A tryptophan in a short helix near the N terminus stands out on the surface of rodent KHDC1-like protein, the target of the 78-residue helical minibinder described here. The target sequence may represent only one domain of the protein.

Target: MGAWWTWPENFDAPLVFYLTEEQEKVIFGQGDAFLPCIEKHSHTLIQLEPWFTATSHTQVTVVGPPKAKQWLRNMVQYLGHQDARCQAQGLEMLQHVRSQPLTKEDLAFSFIACPDTVLLLS

Starting binder: MSEEERRKRLKERLARLEEIKDDLKEDHPEKFKEKFSSFIQLIIDAYEKYAEKGGESESNKEYVSALKALLESIESDD

Modelled complex:
Amino acid sequence: MGAWWTWPENFDAPLVFYLTEEQEKVIFGQGDAFLPCIEKHSHTLIQLEPWFTATSHTQVTVVGPPKAKQWLRNMVQYLGHQDARCQAQGLEMLQHVRSQPLTKEDLAFSFIACPDTVLLLS
Amino acid sequence: MSEEERRKRLKERLARLEEIKDDLKEDHPEKFKEKFSSFIQLIIDAYEKYAEKGGESESNKEYVSALKALLESIESDD
């Protein structure tokens, strides 16, 4: 996972989603302290922009390889799921990306199906 | 987050973008410049839309100004 930004297609189709203030603190820590390590380890560039001051939401925009964007999307979806097994999976993914770089095996990971979701095995 | 803390975080973000720009200048066709410039413009647009809704701050203005200068430096690269 070298210099992914030298491939122009990795800036196509940015992943955009919105987080509450609470979700932002869970994922990126207080003051977004974990943002740099998550970016580095996930092989992406992540921009956090204010969105709708009255709602306290943060707009998240991610550029990077498609599989890295999808991995991050899945992590966020698991973290926000109501099923405890899905939440546990999301927390494991979060702890993993905070501590170490995602490998090709991580990016090809087959996700456990959530009760209200079906995830494809790789 | 305080205004000073936000300014610090935005300066760190800008430094990251400058690093990417420097890498792009070494070996890059015009397509790389277009794609990276388009991404930076998306960030600018988001902050300007936020400002339209009353969310502007001094640190955000500084960041947008720096992003516009970054775009200008990319476009002026011969």
């Amino acid at each position: 996972m070298g210099a992914w930004w030298t491939w122009p297609e990795n800036f196509d189709a940015p992943l955009v989603f919105y987080l509450t203030e609470e979700q932002e603190k869970v994922i990126f820590g207080q003051g977004d302290a974990f943002l740099p390590c998550i970016e580095k380890h996930s092989h992406t560039l992540i921009q956090l922009e204010p969105w709708f001051t009255a709602t306290s939401h943060t707009q998240v925009t991610v550029v990077g390889p498609p599989k890295a964007k999808q991995w991050l999307r899945n992590m966020v979806q698991y973290l926000g799921h109501q099923d405890a097994r899905c939440q546990a999976q999301g927390l494991e993914m979060l702890q993993h990306v905070r501590s170490q770089p995602l490998t090709k095996e991580d990016l090809a990971f087959s996700f456990i199906a959530c009760p209200d979701t079906v995830l494809l095995l790789s | 987050m305080s205004e000073e803390e936000r300014r610090k975080r935005l300066k760190e973000r800008l430094a990251r973008l400058e690093e990417i720009k420097d890498d792009l200048k070494e070996d890059h066709p015009e397509k790389f410049k277009e794609k990276f410039s388009s991404f930076i413009q998306l960030i600018i647009d988001a902050y300007e839309k936020y400002a339209e809704k009353g969310g502007e701050s001094e640190s955000n203005k500084e960041y947008v100004s720096a992003l516009k200068a970054l775009l200008e430096s990319i476009e002026s690269d011969d």

All structures are computed, and every statement about binding comes from a prediction rather than a measurement.

That tryptophan is Trp5. The site also takes in the target's neighbouring Pro8 and Phe11, strands bearing Leu45, Gln47, Glu49, Thr61 and Val63, and a loop bearing Trp51 and Phe52. The starting binder meets it mainly through helices 1 and 2. Each mutant is made from, and compared with, the best design so far, called the parent.

Following Phe36Leu + Lys49Tyr, the binder is predicted to bind the target more weakly. In the parent, both residues lie on helix 2, with Phe36 against target Phe11 and Lys49 against target Trp51. Leucine gives up an aromatic pairing, while tyrosine puts a rigid ring in place of a flexible chain. The mutant cannot be placed reliably on the target, and either mutation could be responsible. Neither is kept.

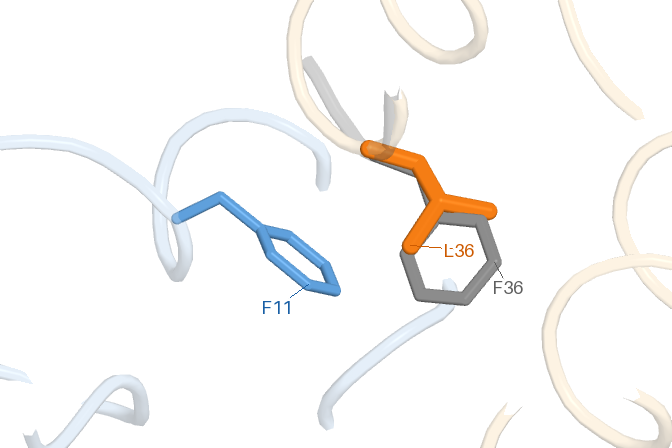
Phe36Leu beside target Phe11, with the old side chain in gray, the new one in orange and target residues in blue. Dashes in these pictures mark polar contacts in a single prediction; the text follows the consensus of the predictions, so the two can differ.

Ile20Gln + Ile43Leu is expected to lower affinity for the target. Ile20, on helix 1, rests on target Trp5 and Leu45, and Ile43, on helix 2, on target Gln47. A polar amide seems a poor match for the greasy surface under position 20, but the mutant's binding mode is uncertain and the leucine may also contribute. The parent stays.

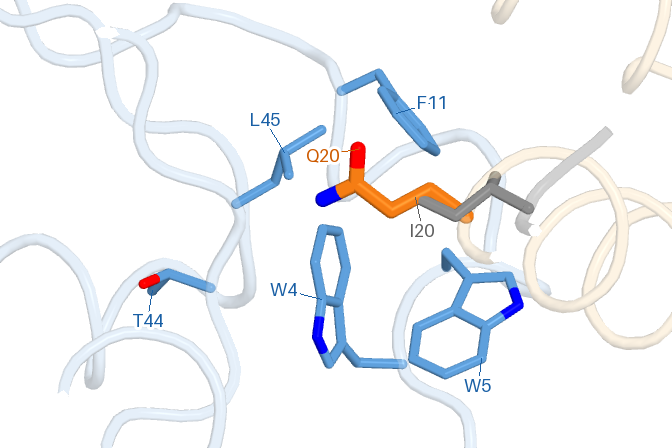
Ile20Gln near target Trp5, Phe11 and Leu45, with the mutant laid onto the parent's pose.

The Lys53Arg mutant looks, in the model, like neither a better nor a worse binder than the parent. Lys53, at the end of helix 2, lies against target Phe52, which arginine only grazes, and binder Phe39 loses contact with target Gln47. One long cationic side chain appears to serve as well as the other, and lysine is retained.

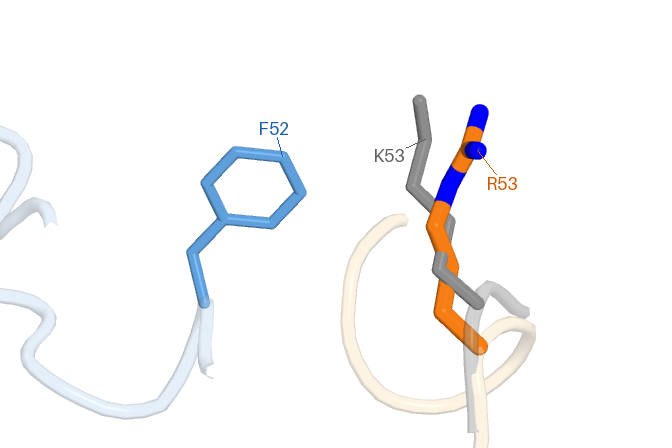
Lys53Arg beside target Phe52.

Lys35His is predicted to render the binder more potent at binding the target. Lys35, on helix 2, contacts target Pro8 and forms a salt bridge with target Asp12. Histidine still touches both, replaces the salt bridge with a hydrogen bond and adds target Glu9. Binder Ile20, Leu24 and Asp27 also gain contacts with target Phe11, Pro8 and Thr6, respectively. The compact ring may let the binder settle closer to this N-terminal segment. This mutant becomes the parent.

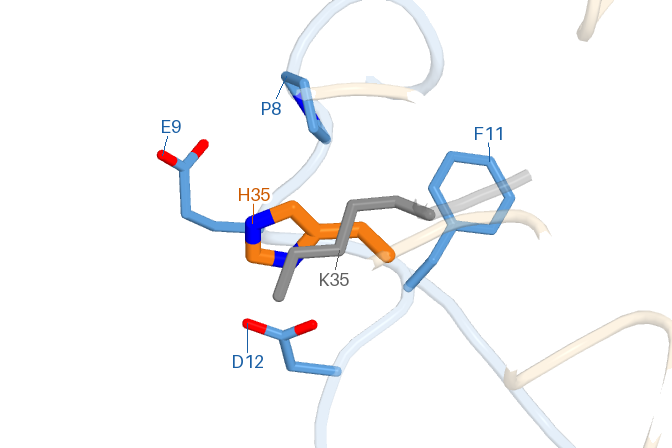
Lys35His among target Pro8, Glu9, Phe11 and Asp12.

Following Arg16Phe, the modelled complex shows essentially unchanged binding. Arg16, on helix 1, packs against target Trp5. Phenylalanine does the same and also reaches target Leu45, while binder His28 parts from target Trp7. Guanidinium and phenyl groups are both flat and can lie against an indole, which may explain their equivalence. The mutation is not adopted.

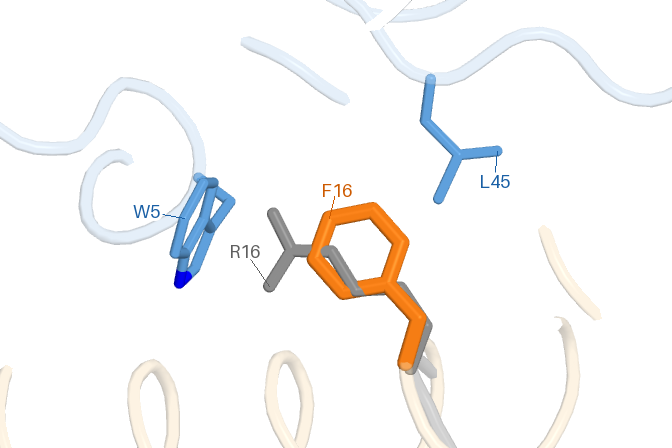
Arg16Phe beside target Trp5 and Leu45.

The Phe39Leu mutant is predicted to show much weaker binding than the parent. Phe39, in the middle of helix 2, spans target Phe11, Leu45 and Val63. Leucine keeps the first two but falls short of Val63. Binder His28 also loses target Trp7, and binder Lys31 and His35 both lose target Glu9. A smaller side chain probably underfills this hydrophobic patch and loosens the adjoining interface. Phe39 stays.

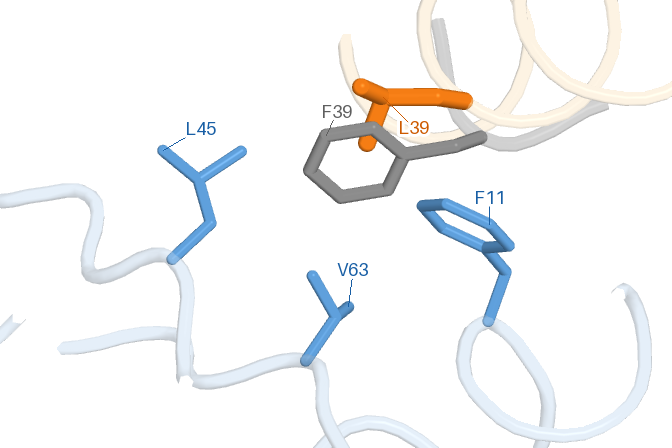
Phe39Leu with target Phe11, Leu45 and Val63, the parent being laid onto the mutant's pose.

Following Ile43Thr, the binder is computed to bind far more weakly. Isoleucine packs against target Gln47, whereas threonine only brushes Gln47 and Glu49. Binder Arg9 and His35 gain contacts, but the His28 contact with target Trp7 and the Lys31 salt bridge with target Glu9 disappear. A small, hydroxyl-bearing residue may supply too little nonpolar bulk over this strand. The mutation is discarded.

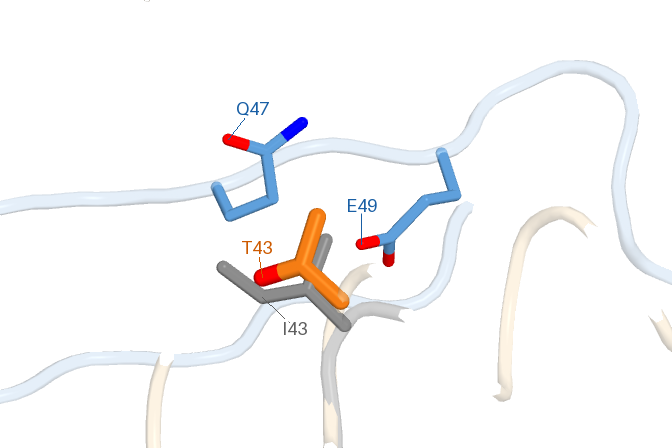
Ile43Thr beside target Gln47 and Glu49.

Arg13Lys is expected to reduce affinity. From helix 1, Arg13 forms a salt bridge with target Glu39, donates a hydrogen bond to the backbone of target Ile46, and both packs against and hydrogen-bonds to target Gln47. Lysine keeps the Glu39 and Ile46 interactions but loses Gln47, and several binder contacts with the target's N-terminal segment lapse. Charge alone thus seems insufficient, with the broader guanidinium able to serve more partners at once. Arg13 is retained.

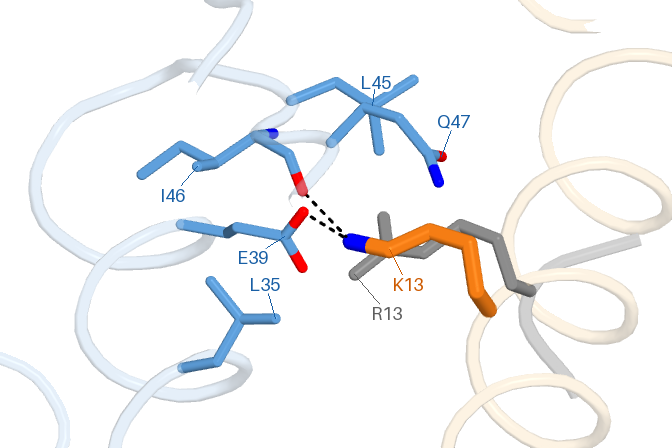
Arg13Lys with target Glu39, Ile46 and Gln47.

The Leu42Phe mutant looks like a better binder than the parent in the prediction. Leu42, on helix 2, scarcely reaches target Thr61, while phenylalanine packs against both Thr61 and target Val16. The larger ring probably fills space over the strands that leucine leaves open. The mutation is carried forward.

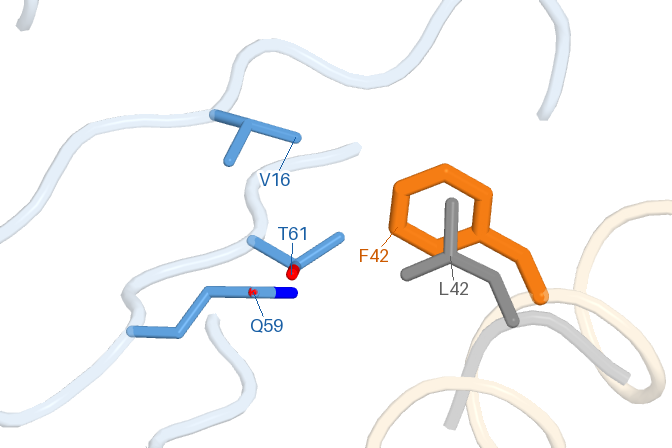
Leu42Phe facing target Val16, Gln59 and Thr61.

Ile43Met + Ala46Ile is predicted to make the binder more potent. On helix 2, Met43 trades the packing of isoleucine on target Gln47 for light contact with target Gln47, Glu49 and Thr61. One turn along, Ala46 touches target Glu49, whereas Ile46 packs against target Phe52. That hydrophobic pairing is a plausible benefit, but the two mutations are not tested separately. Both enter the parent, in which binder Phe42 now sits on target Pro14 and Val16, and binder Arg13 engages target Gln47, Leu48 and Glu49.

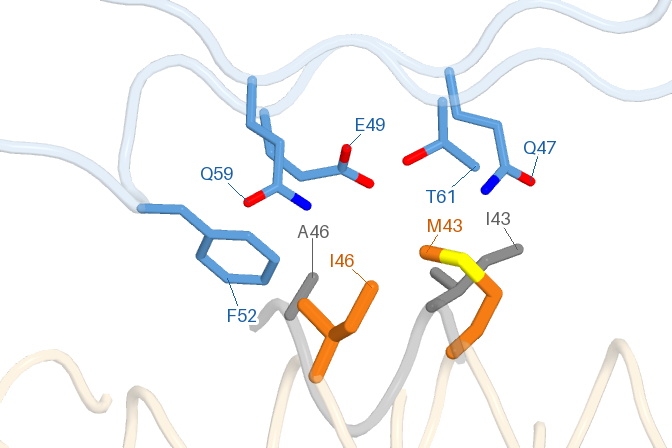
Ile43Met + Ala46Ile with target Gln47, Glu49, Phe52 and Thr61.

Following Phe36Met + Phe42Trp, the computed complex shows severely impaired binding. Met36 has no stable contact to replace that of Phe36 with target Phe11, and Trp42 lies on target Thr61 instead of Pro14 and Val16. Binder Met1 and Leu10 lose target Trp51, and binder Arg13 no longer packs on target Gln47. The lost aromatic pairing, an oversized indole or both could be responsible. The parent is unchanged.

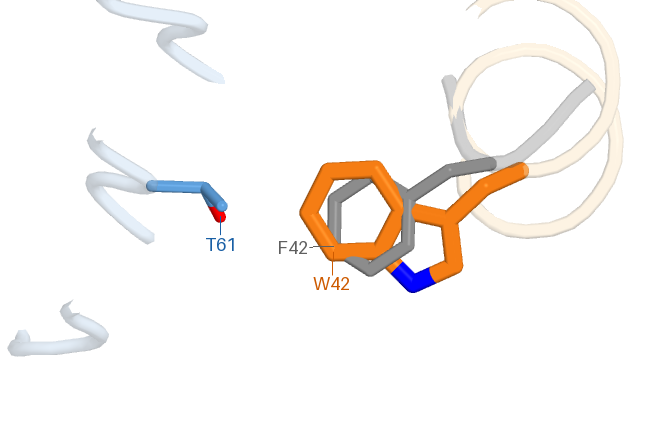
Phe42Trp beside target Thr61, with the parent laid onto the mutant's pose.

The Arg13Leu + Arg16Tyr mutant is expected to bind far more weakly than the parent. Leucine can make neither the salt bridge of Arg13 with target Glu49 nor its hydrogen bond to the backbone of target Leu48. Tyrosine replaces the arginine lying on target Trp5. The earlier tolerance of phenylalanine at position 16 makes position 13 the likelier cause, but no dependable bound structure emerges to support this. Both arginines stay.

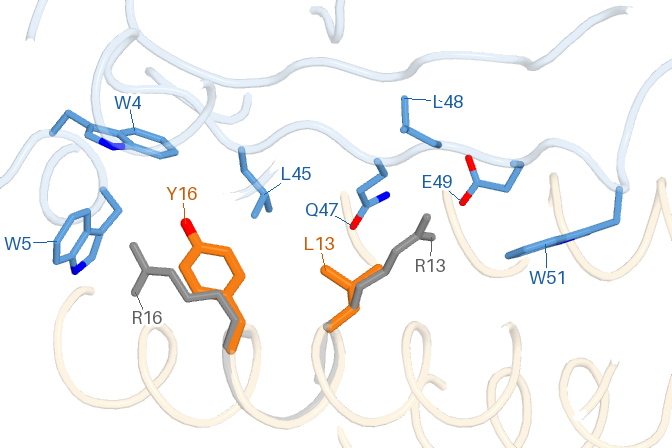
Arg13Leu + Arg16Tyr near target Trp5, Gln47, Leu48 and Glu49, with the mutant laid onto the parent's pose.

Following Arg16Lys, the binder is predicted to bind much more weakly. Where arginine packs against target Trp5, lysine only skims Trp5 and Leu45. Binder His28 loses target Trp7, although binder Arg13 gains a hydrogen bond to target Gln47. Since uncharged phenylalanine is tolerated in an earlier parent and cationic lysine is not tolerated here, a flat group seems to matter more than charge. The mutation is dropped.

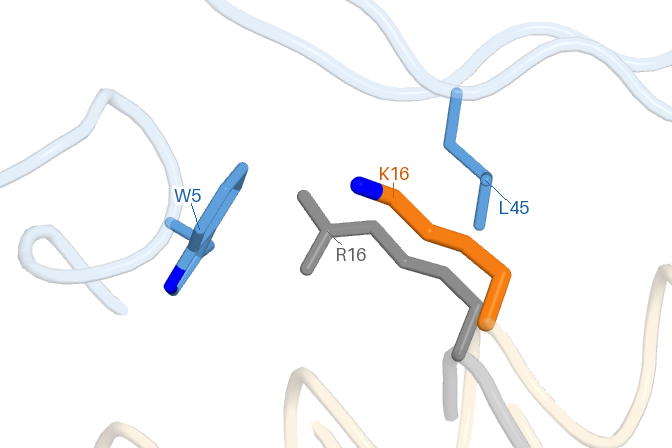
Arg16Lys beside target Trp5 and Leu45.

Phe42Tyr is expected to lower affinity. Tyrosine keeps the contact with target Pro14 but loses target Val16. Binder Ile20 and Leu24 both leave target Phe11, and Leu24 also leaves target Pro8. The added hydroxyl may be hard to fit or solvate against this nonpolar surface, displacing the binder. Phenylalanine remains.

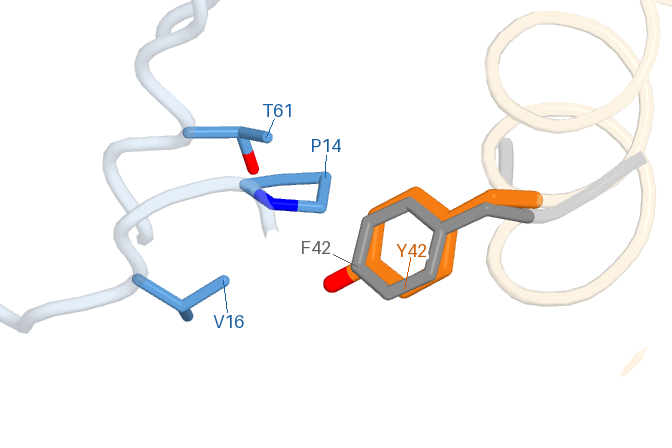
Phe42Tyr with target Pro14, Val16 and Thr61.

Made in the current parent, the Lys53Arg mutant looks about equal to it in predicted binding. Lys53 now has no persistent target contact, and arginine adds a hydrogen bond to the backbone of target Phe52. Such a peripheral bond probably gains little over bonding to water, and the mutation is not taken up.

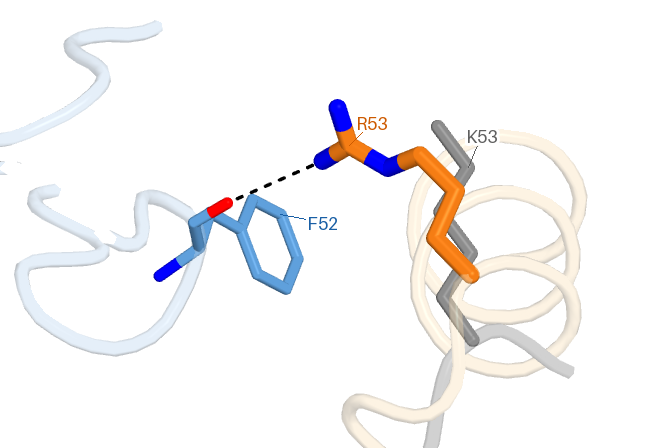
Lys53Arg next to target Phe52.

Gly54Val renders the binder neither more nor less potent in the prediction. Gly54, in the loop after helix 2, makes no lasting contact, and valine just reaches target Phe52. The added nonpolar surface apparently stays too exposed to help, so glycine is kept.

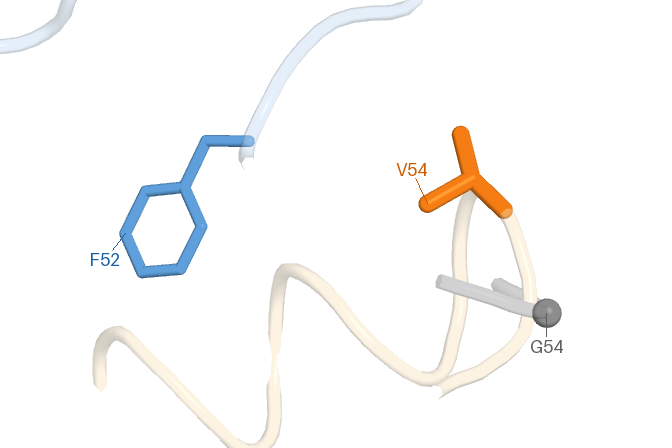
Gly54Val near target Phe52.

Following Asn60Ile, the modelled complex shows greatly impaired binding. At this helix 3 position, asparagine and isoleucine alike make only glancing contact with target Trp51. Elsewhere, binder Arg16, Asp27 and His28 lose target Trp5, Thr6 and Trp7, respectively. The local contacts do not explain so large an effect, which may be indirect. Asn60 stays.

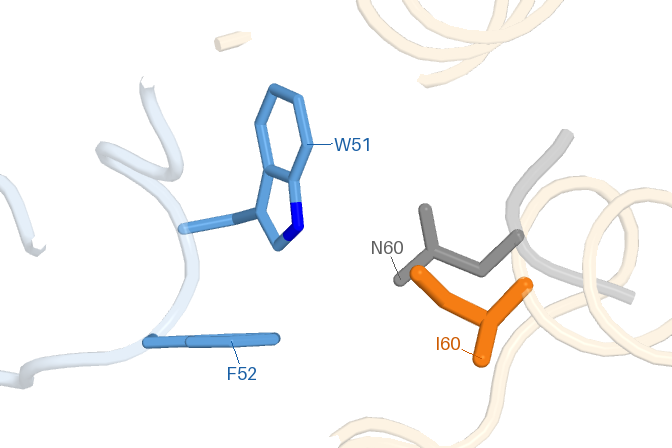
Asn60Ile near target Trp51 and Phe52.

The Arg9Phe mutant is predicted to show weaker binding than the parent. Arg9, on helix 1, packs against target Asp32 and forms a salt bridge with it. Phenylalanine contacts target Leu35 and Trp51 instead, while binder Arg13 gains a hydrogen bond to target Gln47 and binder Leu24 reaches target Trp7. These additions apparently do not repay the lost ion pair, and the mutation is set aside.

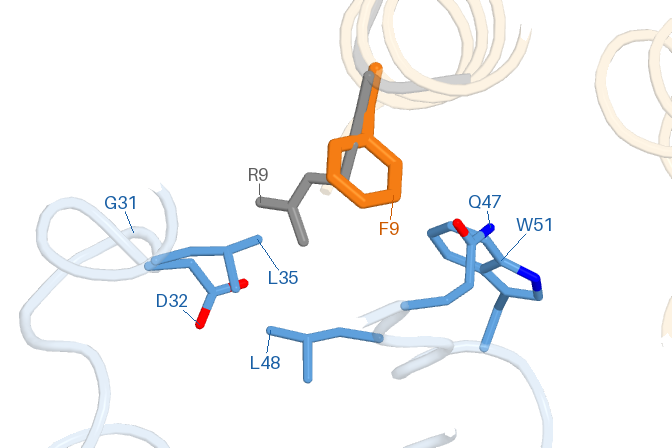
Arg9Phe among target Asp32, Leu35 and Trp51.

The best design overall carries Lys35His + Leu42Phe + Ile43Met + Ala46Ile, all on helix 2. It is predicted to bind far better than the starting binder, and its interface is modelled with confidence.

Final binder: MSEEERRKRLKERLARLEEIKDDLKEDHPEKFKEHFSSFIQFMIDIYEKYAEKGGESESNKEYVSALKALLESIESDD

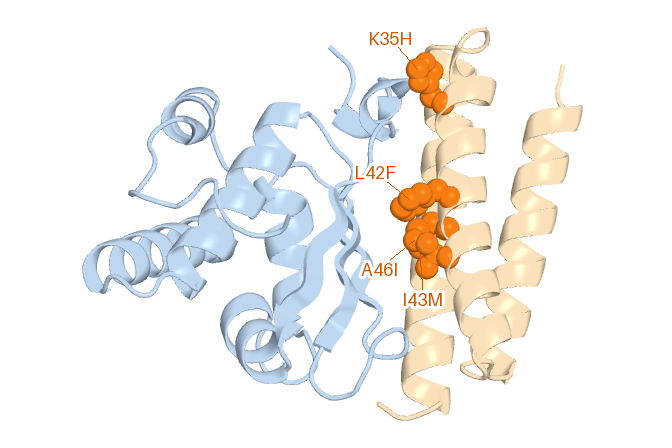
The whole final complex, with the target in pale blue, the binder in pale orange and side chains that differ from the start as orange spheres.

Against this target, the predictions favor a hydrophobic centre of well-fitted rings. Binder position 39 needs the reach of phenylalanine across target Phe11 and Val63, and position 42 does best with phenylalanine over target Pro14 and Val16, leucine seeming too small and tyrosine too polar or too long. Binder Phe36 and Ile20, which also lie on target Phe11, are prudent to keep, although they are changed only in double mutants. Position 43 appears to need nonpolar bulk, and Met43 is favored together with Ile46, which meets target Phe52.

Around that centre, the predictions favor histidine at binder position 35 against target Pro8, Glu9 and Asp12, and a flat side chain, arginine or phenylalanine, at position 16 against target Trp5. They also favor arginines at binder positions 9 and 13, paired in the final model with target Asp32 and Glu49. The changes to avoid are lysine at 13 or 16, phenylalanine at 9, leucine at 39, threonine at 43 and isoleucine at 60. The contacts added at the rim, from binder positions 53 and 54, bring no predicted gain.